User: What chemical problem does a binder face on the DprA winged helix domain-containing protein from an Acidobacteriota bacterium? My starting point is a 91-residue minibinder.

Target: MTSEAFRVLEALAWSERIALSETLPIRRIAAAALGGNDDLAAKVLADLDLEGCLQTDIAGWSSGCLTSKGRAISVTAAVSRA

Starting binder: NDNTTGPNGESTRSSILILIDYFFDLVASTRKKILSGQAKKMSKKAKKEHLKKLKKVRKFLKKFRKEAKKVPAKDVHKVYEKKNLEFAKLV

Backbone model:
């Protein structure tokens, strides 16, 4: 998994802990995690979605959340980088 | 110039600072929702606990931003990795 993918997963996990909503603006958060690069965000989100890390709507990543797999990867990445 | 650390240190710093600013905005907007009464389904206790969490997160983000600006560009990703671990322990 790429460093960009980890950064997106970690940003989503942080957002879950801060926000009140159970669903998140997935693509907006991914773009923020990637320096505002929306095109790169879409490519990274496509990869994460294929890996089973996201639970999103059919219209793309405008709304959704992490799966249990996505949350587990975000936690494991943080611990292993100590 | 941007070439000195490849795609690299300064690009990484800019990305991480943008992300930190996003989190500051999220903290501020979430606090505003709680204080303005837009979180009506939350209990009084849950609101108080969440506001306390937001204060901790905001203080954490101040330190994160300061450190991300201070270190050499090549070390910014190390600051991010360290702060990500610290955030997991914070909340």
């Amino acid at each position: 998994m790429t460093s960009e993918a980890f950064r997106v997963l970690e940003a989503l996990a942080w957002s879950e802990r801060i926000a009140l909503s159970e669903t998140l603006p997935i693509r907006r958060i991914a773009a923020a995690a990637l320096g505002g690069n929306d095109d790169l965000a879409a490519k990274v989100l496509a990869d994460l979605d294929l890996e089973g890390c996201l639970q999103t709507d059919i219209a793309g990543w405008s709304s959704g959340c992490l799966t249990s797999k996505g949350r587990a990867i975000s936690v494991t990445a943080a611990v292993s980088r100590a | 110039n941007d070439n000195t650390t490849g795609p690299n240190g300064e690009s990484t710093r800019s990305s991480i600072l943008i992300l930190i600013d996003y989190f500051f905005d999220l903290v501020a907007s979430t606090r505003k929702k709680i204080l303005s009464g837009q979180a009506k389904k939350m209990s009084k206790k849950a609101k108080k606990e969440h506001l306390k969490k937001l204060k901790k997160v905001r203080k954490f983000l101040k330190k994160f931003r300061k450190e991300a600006k201070k270190v050499p560009a090549k070390d910014v990703h190390k600051v991010y990795e360290k702060k990500n671990l610290e955030f997991a322990k914070l909340v």

Advisor: The site is mostly helical and mixes greasy side chains with arginines and glutamates. A binder has to cover nonpolar surface without leaving buried polar groups short of partners. Every structure and binding effect I describe is computed, not measured. Each design is compared with the incumbent, the best so far.

User: Could T4A give the binder a tighter hold on the target?

Advisor: No, the predicted hold stays similar. Binder position 4 lies in a loop, where neither threonine nor alanine makes lasting contact with the target. The starting binder remains the incumbent.

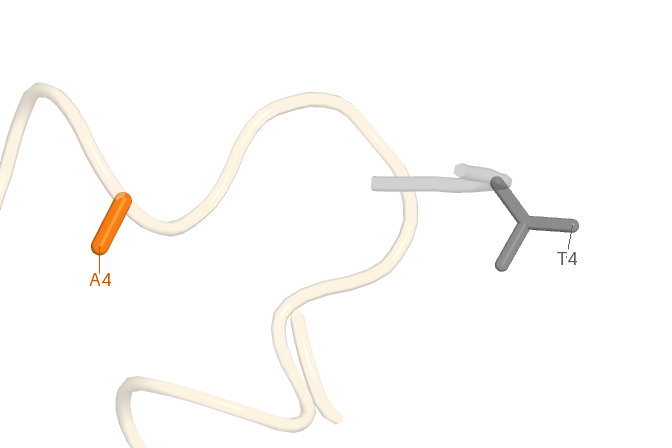
T4A, with no target residue near enough to draw; close-ups show old side chains in gray, new ones in orange and target residues in blue. Dashes in these pictures mark polar contacts in a single prediction; the discussion ignores those that don't recur across predictions.

User: Is F23A/E81Y a poorer binder than the incumbent?

Advisor: Yes, it is predicted to be far poorer. Binder Phe23, in helix 1, lies against target Ala11, Trp14 and Ile18, whereas alanine reaches only Trp14. In helix 3, Tyr81 trades the glutamate's salt bridge with target Arg81 for contact with target Ala78. Lost nonpolar coverage and lost charge pairing could both contribute.

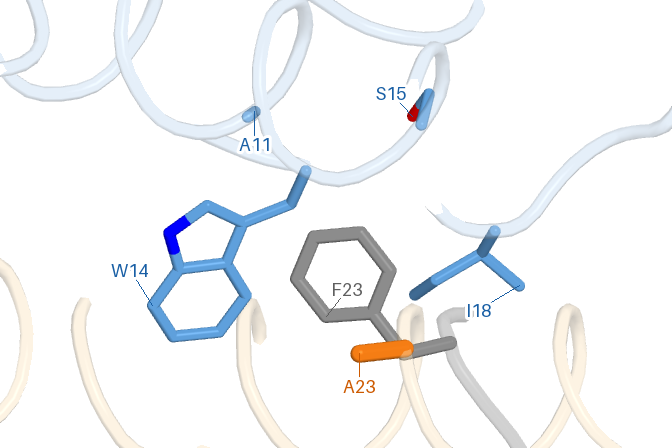
F23A beside target Ala11, Trp14, Ser15 and Ile18.

User: My colleague thinks I18V weakens binding. Is that true?

Advisor: No, predicted binding is comparable. In binder helix 1, valine meets target Ala32 and Gly35 just as isoleucine does, so the extra carbon seems dispensable. The incumbent stays.

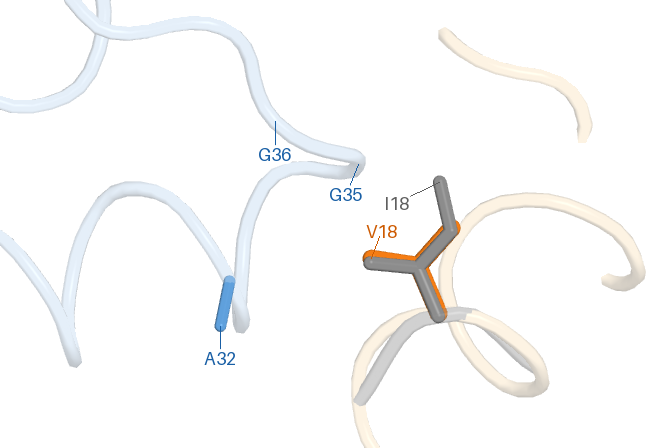
I18V near target Ala32, Gly35 and Gly36.

User: Identify the impact of Y80R/F87Y on binding strength.

Advisor: Predicted strength falls sharply. Both swaps are in helix 3. Binder Tyr80 rests on target Arg7 and hydrogen-bonds to target Glu10; arginine loses that bond and brings positive charge near target Arg7 and Arg81. Binder Phe87 touches target Trp14, Arg17 and Ile18, but tyrosine keeps only Trp14, adding a hydrogen bond to its backbone. Repulsion and reduced packing are both plausible causes.

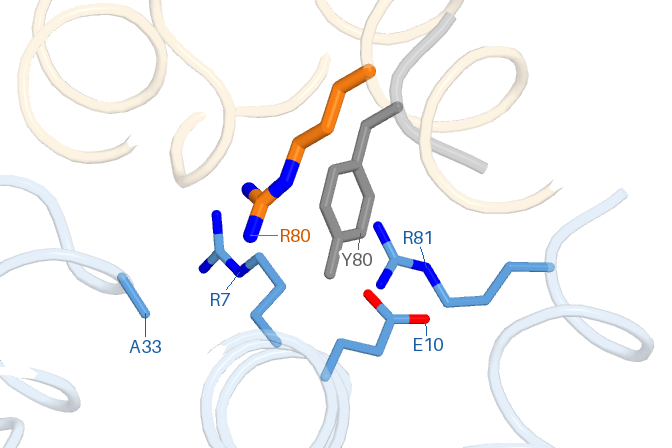
Y80R among target Arg7, Glu10 and Arg81.

User: Real talk, is S15I/F23P bad news for binding?

Advisor: Yes, modelled binding suffers badly. Binder Ser15, in helix 1, only grazes the target, and isoleucine finds no stable contact. Pro23 keeps target Trp14 but loses Ala11 and Ile18. The binder also shifts, giving up contacts along target Ala32, Ala33 and Gly35. Proline lacks the backbone NH that a helix uses, which may compound the loss of the aromatic ring.

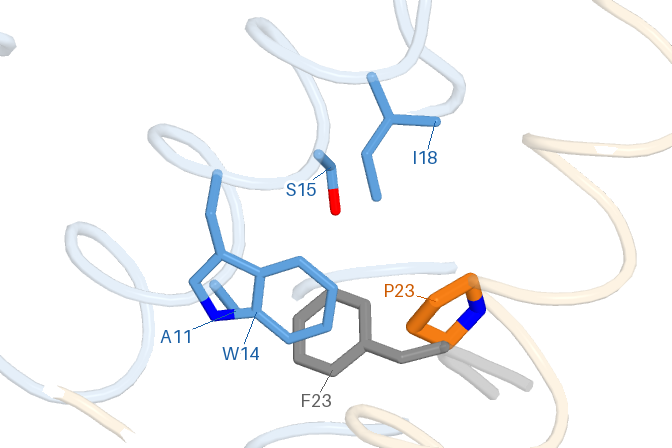
F23P beside target Ala11, Trp14, Ser15 and Ile18.

User: Could M42A/F87Y tighten the hold?

Advisor: No, the predicted hold is much looser. Binder Met42 reaches from a loop to target Leu20, and alanine falls short. Tyr87 again bonds to the backbone of target Trp14, this time retaining Arg17, but still loses target Ile18. The hydrogen bond apparently cannot offset the missing nonpolar contacts, though neither swap is isolated.

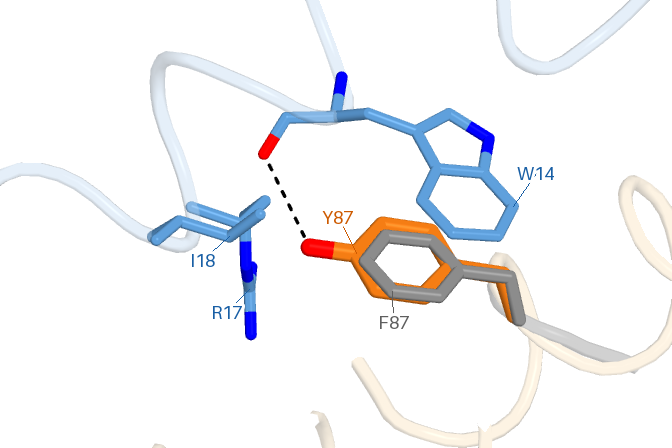
F87Y beside target Trp14, Arg17 and Ile18.

User: Does L26T/H50M make a poorer binder than the incumbent?

Advisor: Yes, a far poorer one in the predictions. In helix 1, binder Leu26 covers target Ser15 and Ile18, while threonine touches Ile18 and Ala19. In helix 2, binder His50 hydrogen-bonds to the backbone of target Ile18 and leans on Leu20; methionine merely touches Ile18. Binder Lys53 also loses its bond to the target Arg17 backbone. Binder Thr30 picks up the Ile18 backbone, but that seems insufficient compensation.

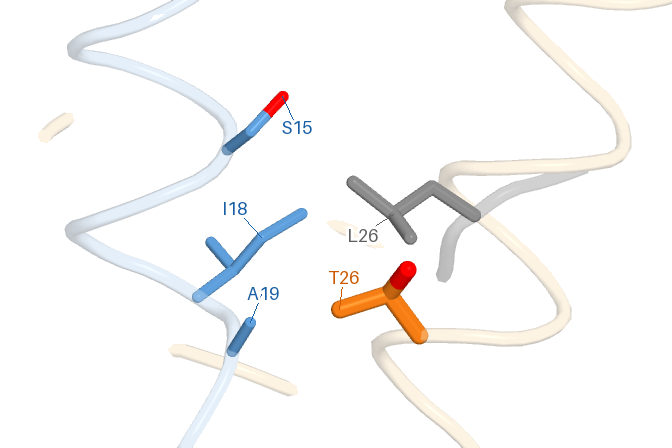
L26T near target Ser15, Ile18 and Ala19.

User: My colleague expects Y22I/F23S to bind more poorly. Do you agree?

Advisor: Yes, the predictions point to a large drop. In helix 1, binder Ile22 preserves the tyrosine's contacts with target Ile29 and Ala32. Ser23 hydrogen-bonds to target Trp14 and touches Ile18, but loses Ala11, and the binder sits differently. I suspect a small polar group cannot fill the phenylalanine's space, although Ile22 may contribute.

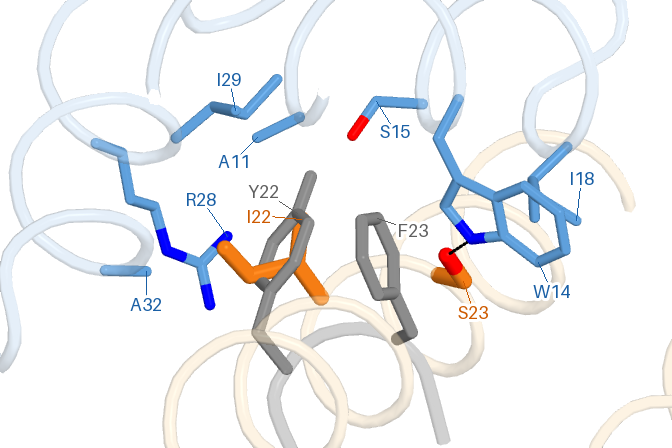
Y22I/F23S with target Ala11, Trp14, Ile18, Ile29 and Ala32.

User: What is the impact of K33E on binding strength?

Advisor: Predicted strength increases, making this the new incumbent. Binder Lys33, in helix 1, only brushes target Leu20, whereas glutamate settles against it. Elsewhere, binder Glu81 loses its salt bridge. Reducing the lysine-rich binder's positive charge may suit a site bearing several arginines, but no new charge pair appears, and the contacts do not fully explain the gain.

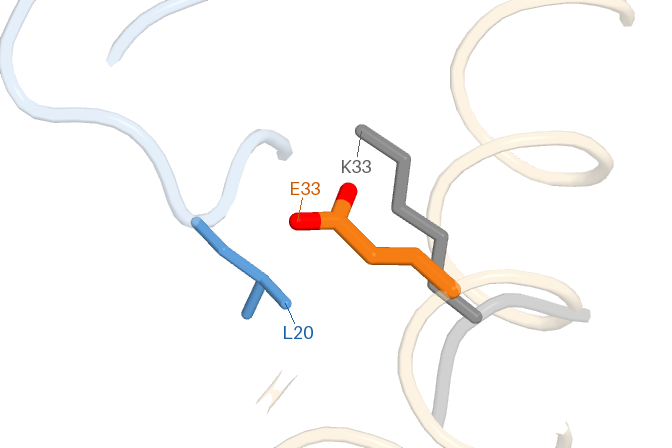
K33E next to target Leu20.

User: Frankly, is F87L bad news?

Advisor: Yes, predicted binding suffers, and the incumbent stays. Leucine keeps target Trp14 but loses Arg17 and Ile18. This lone swap suggests that greasiness is not enough at binder position 87. Tyrosine also loses target Ile18, so the particular fit of phenylalanine probably matters.

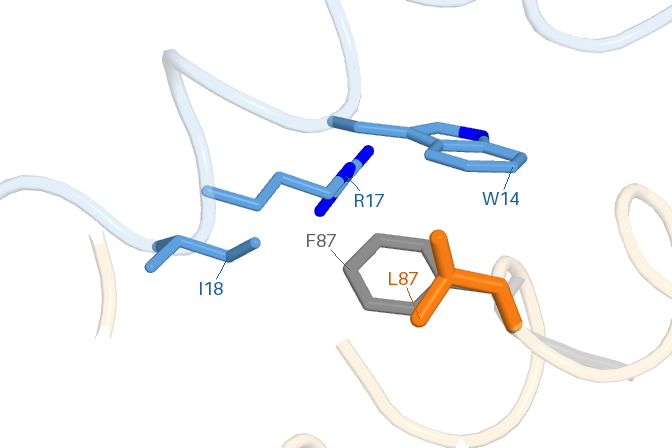
F87L beside target Trp14, Arg17 and Ile18.

User: Could T30M/K83N give a tighter hold?

Advisor: No, the computed hold is looser. In helix 1, binder Met30 keeps the threonine's contact with target Leu20 and also lies against target Ile18 and Ala19. In helix 3, Asn83 drops the lysine's faint contact with target Trp14. The broader packing brings no net benefit, and these contacts leave the decline unexplained.

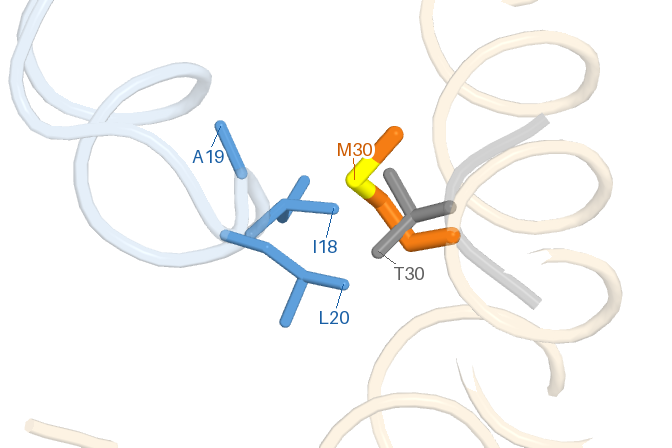
T30M against target Ile18, Ala19 and Leu20.

User: Is S11M/Y22F a poorer binder than the incumbent?

Advisor: No, it is predicted to be better and becomes the incumbent, with K33E retained. Binder Ser11, in the N-terminal loop, has no lasting contact, but methionine lies along target Arg7. Phe22 keeps target Ile29 and Ala32, nonpolar partners with no need of a hydroxyl. The loop also engages: binder Thr4 meets target Gly35, Thr5 bonds to target Arg7, and the Gly9 backbone bonds to target Ser3. That added surface may explain the gain, though the swaps cannot be credited separately.

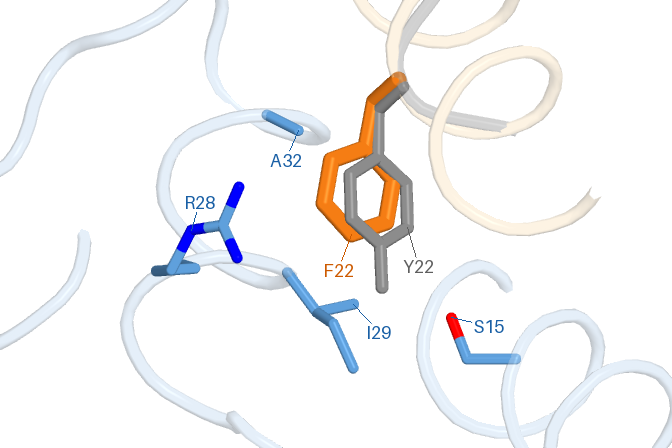
Y22F near target Arg28, Ile29 and Ala32.

User: Is my colleague's hunch that F23N/F64S binds more poorly borne out?

Advisor: Yes, predicted binding is far weaker. Binder Asn23 hydrogen-bonds to target Ser15 and keeps Ile18, but abandons Ala11 and Trp14. In helix 2, Ser64 loses the phenylalanine's contact with target Trp14 as well. Binder Leu61 now touches that tryptophan, yet probably cannot replace the departed rings.

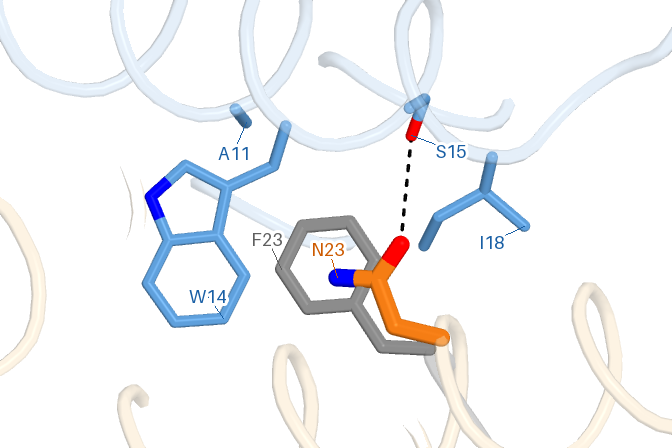
F23N beside target Ala11, Trp14, Ser15 and Ile18.

User: Identify the effect of K41D/E81L.

Advisor: Predicted binding strength increases, and both swaps join the incumbent. Binder Glu81 by now only skims target Arg81, while leucine packs against it, plausibly using the arginine's hydrocarbon stretch. Nearby, binder Leu85 gains target Val79. Loop position 41 makes no persistent contact as lysine or aspartate, so any contribution there would be indirect, perhaps through overall charge.

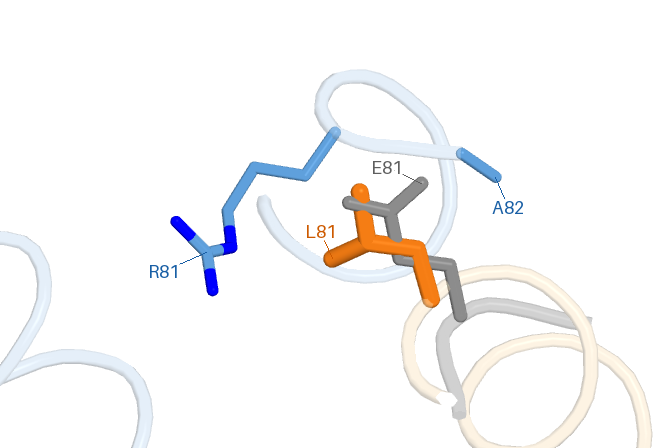
E81L near target Arg81 and Ala82.

User: Straight answer, is T4N/F23S bad news?

Advisor: Yes, modelled binding weakens, so neither swap is kept. Binder Asn4 still touches target Gly35, adds a hydrogen bond to its backbone, and bonds through its own backbone to target Arg7. But Ser23 scarcely reaches target Trp14 and Ile18, where phenylalanine covers those along with Ala11 and Ser15. That lost packing probably outweighs anything gained in the loop.

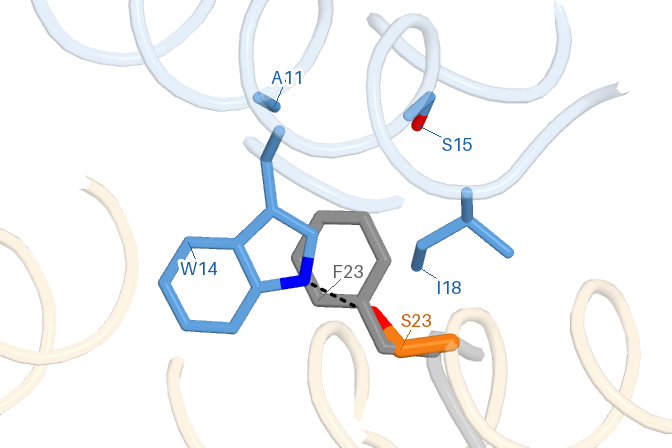
F23S beside target Ala11, Trp14, Ser15 and Ile18.

User: Could M42Y/N84I strengthen the hold?

Advisor: No, a looser hold is predicted. Binder Tyr42 keeps the methionine's contact with target Leu20 and adds a bond to its backbone. In helix 3, binder Asn84 hydrogen-bonds to target Glu10 and Trp14; isoleucine touches both, plus Ala78, but its side chain cannot hydrogen-bond. Covering polar groups without partnering them is a likely cost, though Tyr42 may share responsibility.

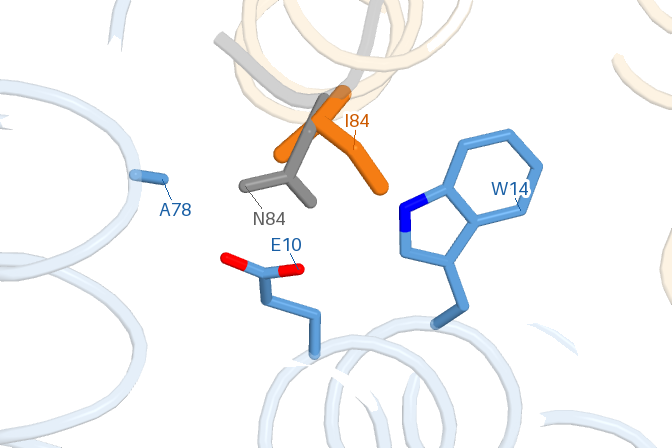
N84I among target Glu10, Trp14 and Ala78.

User: Is T4S/F64M a poorer binder than the incumbent?

Advisor: No, it is predicted to bind better and takes over. Binder Ser4 stays on target Gly35 and adds a backbone hydrogen bond to target Arg7, as does binder Glu10. Met64 preserves the phenylalanine's contact with target Trp14, suggesting that a flexible nonpolar chain can serve here. Binder Asn84 loses its bond to target Glu10 but keeps the one to Trp14. Better loop anchoring may account for the gain, although neither swap is tested alone.

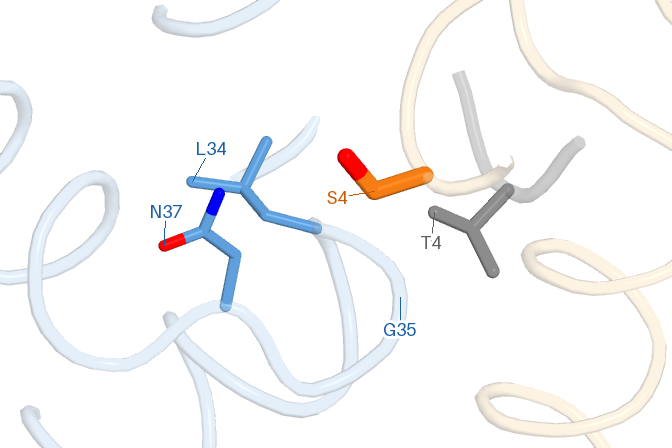
T4S near target Leu34, Gly35 and Asn37.

User: Which design comes out best overall?

Advisor: This last one, which carries T4S/S11M/Y22F/K33E/K41D/F64M/E81L. It is predicted to bind far better than the start, with a confidently modelled interface.

Final binder: NDNSTGPNGEMTRSSILILIDFFFDLVASTRKEILSGQAKDMSKKAKKEHLKKLKKVRKFLKKMRKEAKKVPAKDVHKVYLKKNLEFAKLV

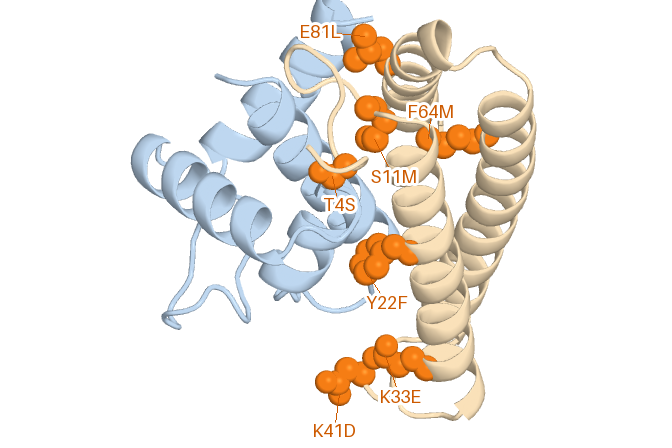
The final complex, with the target in pale blue, the binder in pale orange and side chains that differ from the start as orange spheres.

User: So what does this target want from a binder?

Advisor: The predictions favor nonpolar coverage of target Trp14 and Ile18, centered on phenylalanines at binder positions 23 and 87 and supported by Leu26, Val57, Phe60 and Met64. Every design replacing either phenylalanine fares worse, though only position 87 is changed alone. Target Leu20 is covered by binder Thr30, Glu33, Ile34, Met42 and His50, while binder Leu19 and Phe22 cover the patch around target Ala32.

Around that core, they favor hydrogen-bonding side chains: binder His50 and Lys53 for the target backbone at Ile18 and Arg17, Tyr80 for target Glu10, and Asn84 for target Trp14. Target Arg7 and Arg81 accommodate nonpolar neighbors in binder Met11 and Leu81, and Arg7 also takes backbone bonds from the binder's N-terminal loop.

They disfavor small, polar or proline residues at binder position 23, leucine or tyrosine at 87, and, on evidence from paired swaps, positive charge at 80 or purely nonpolar side chains at 50 and 84. A new hydrogen bond is a poor trade when it costs core packing.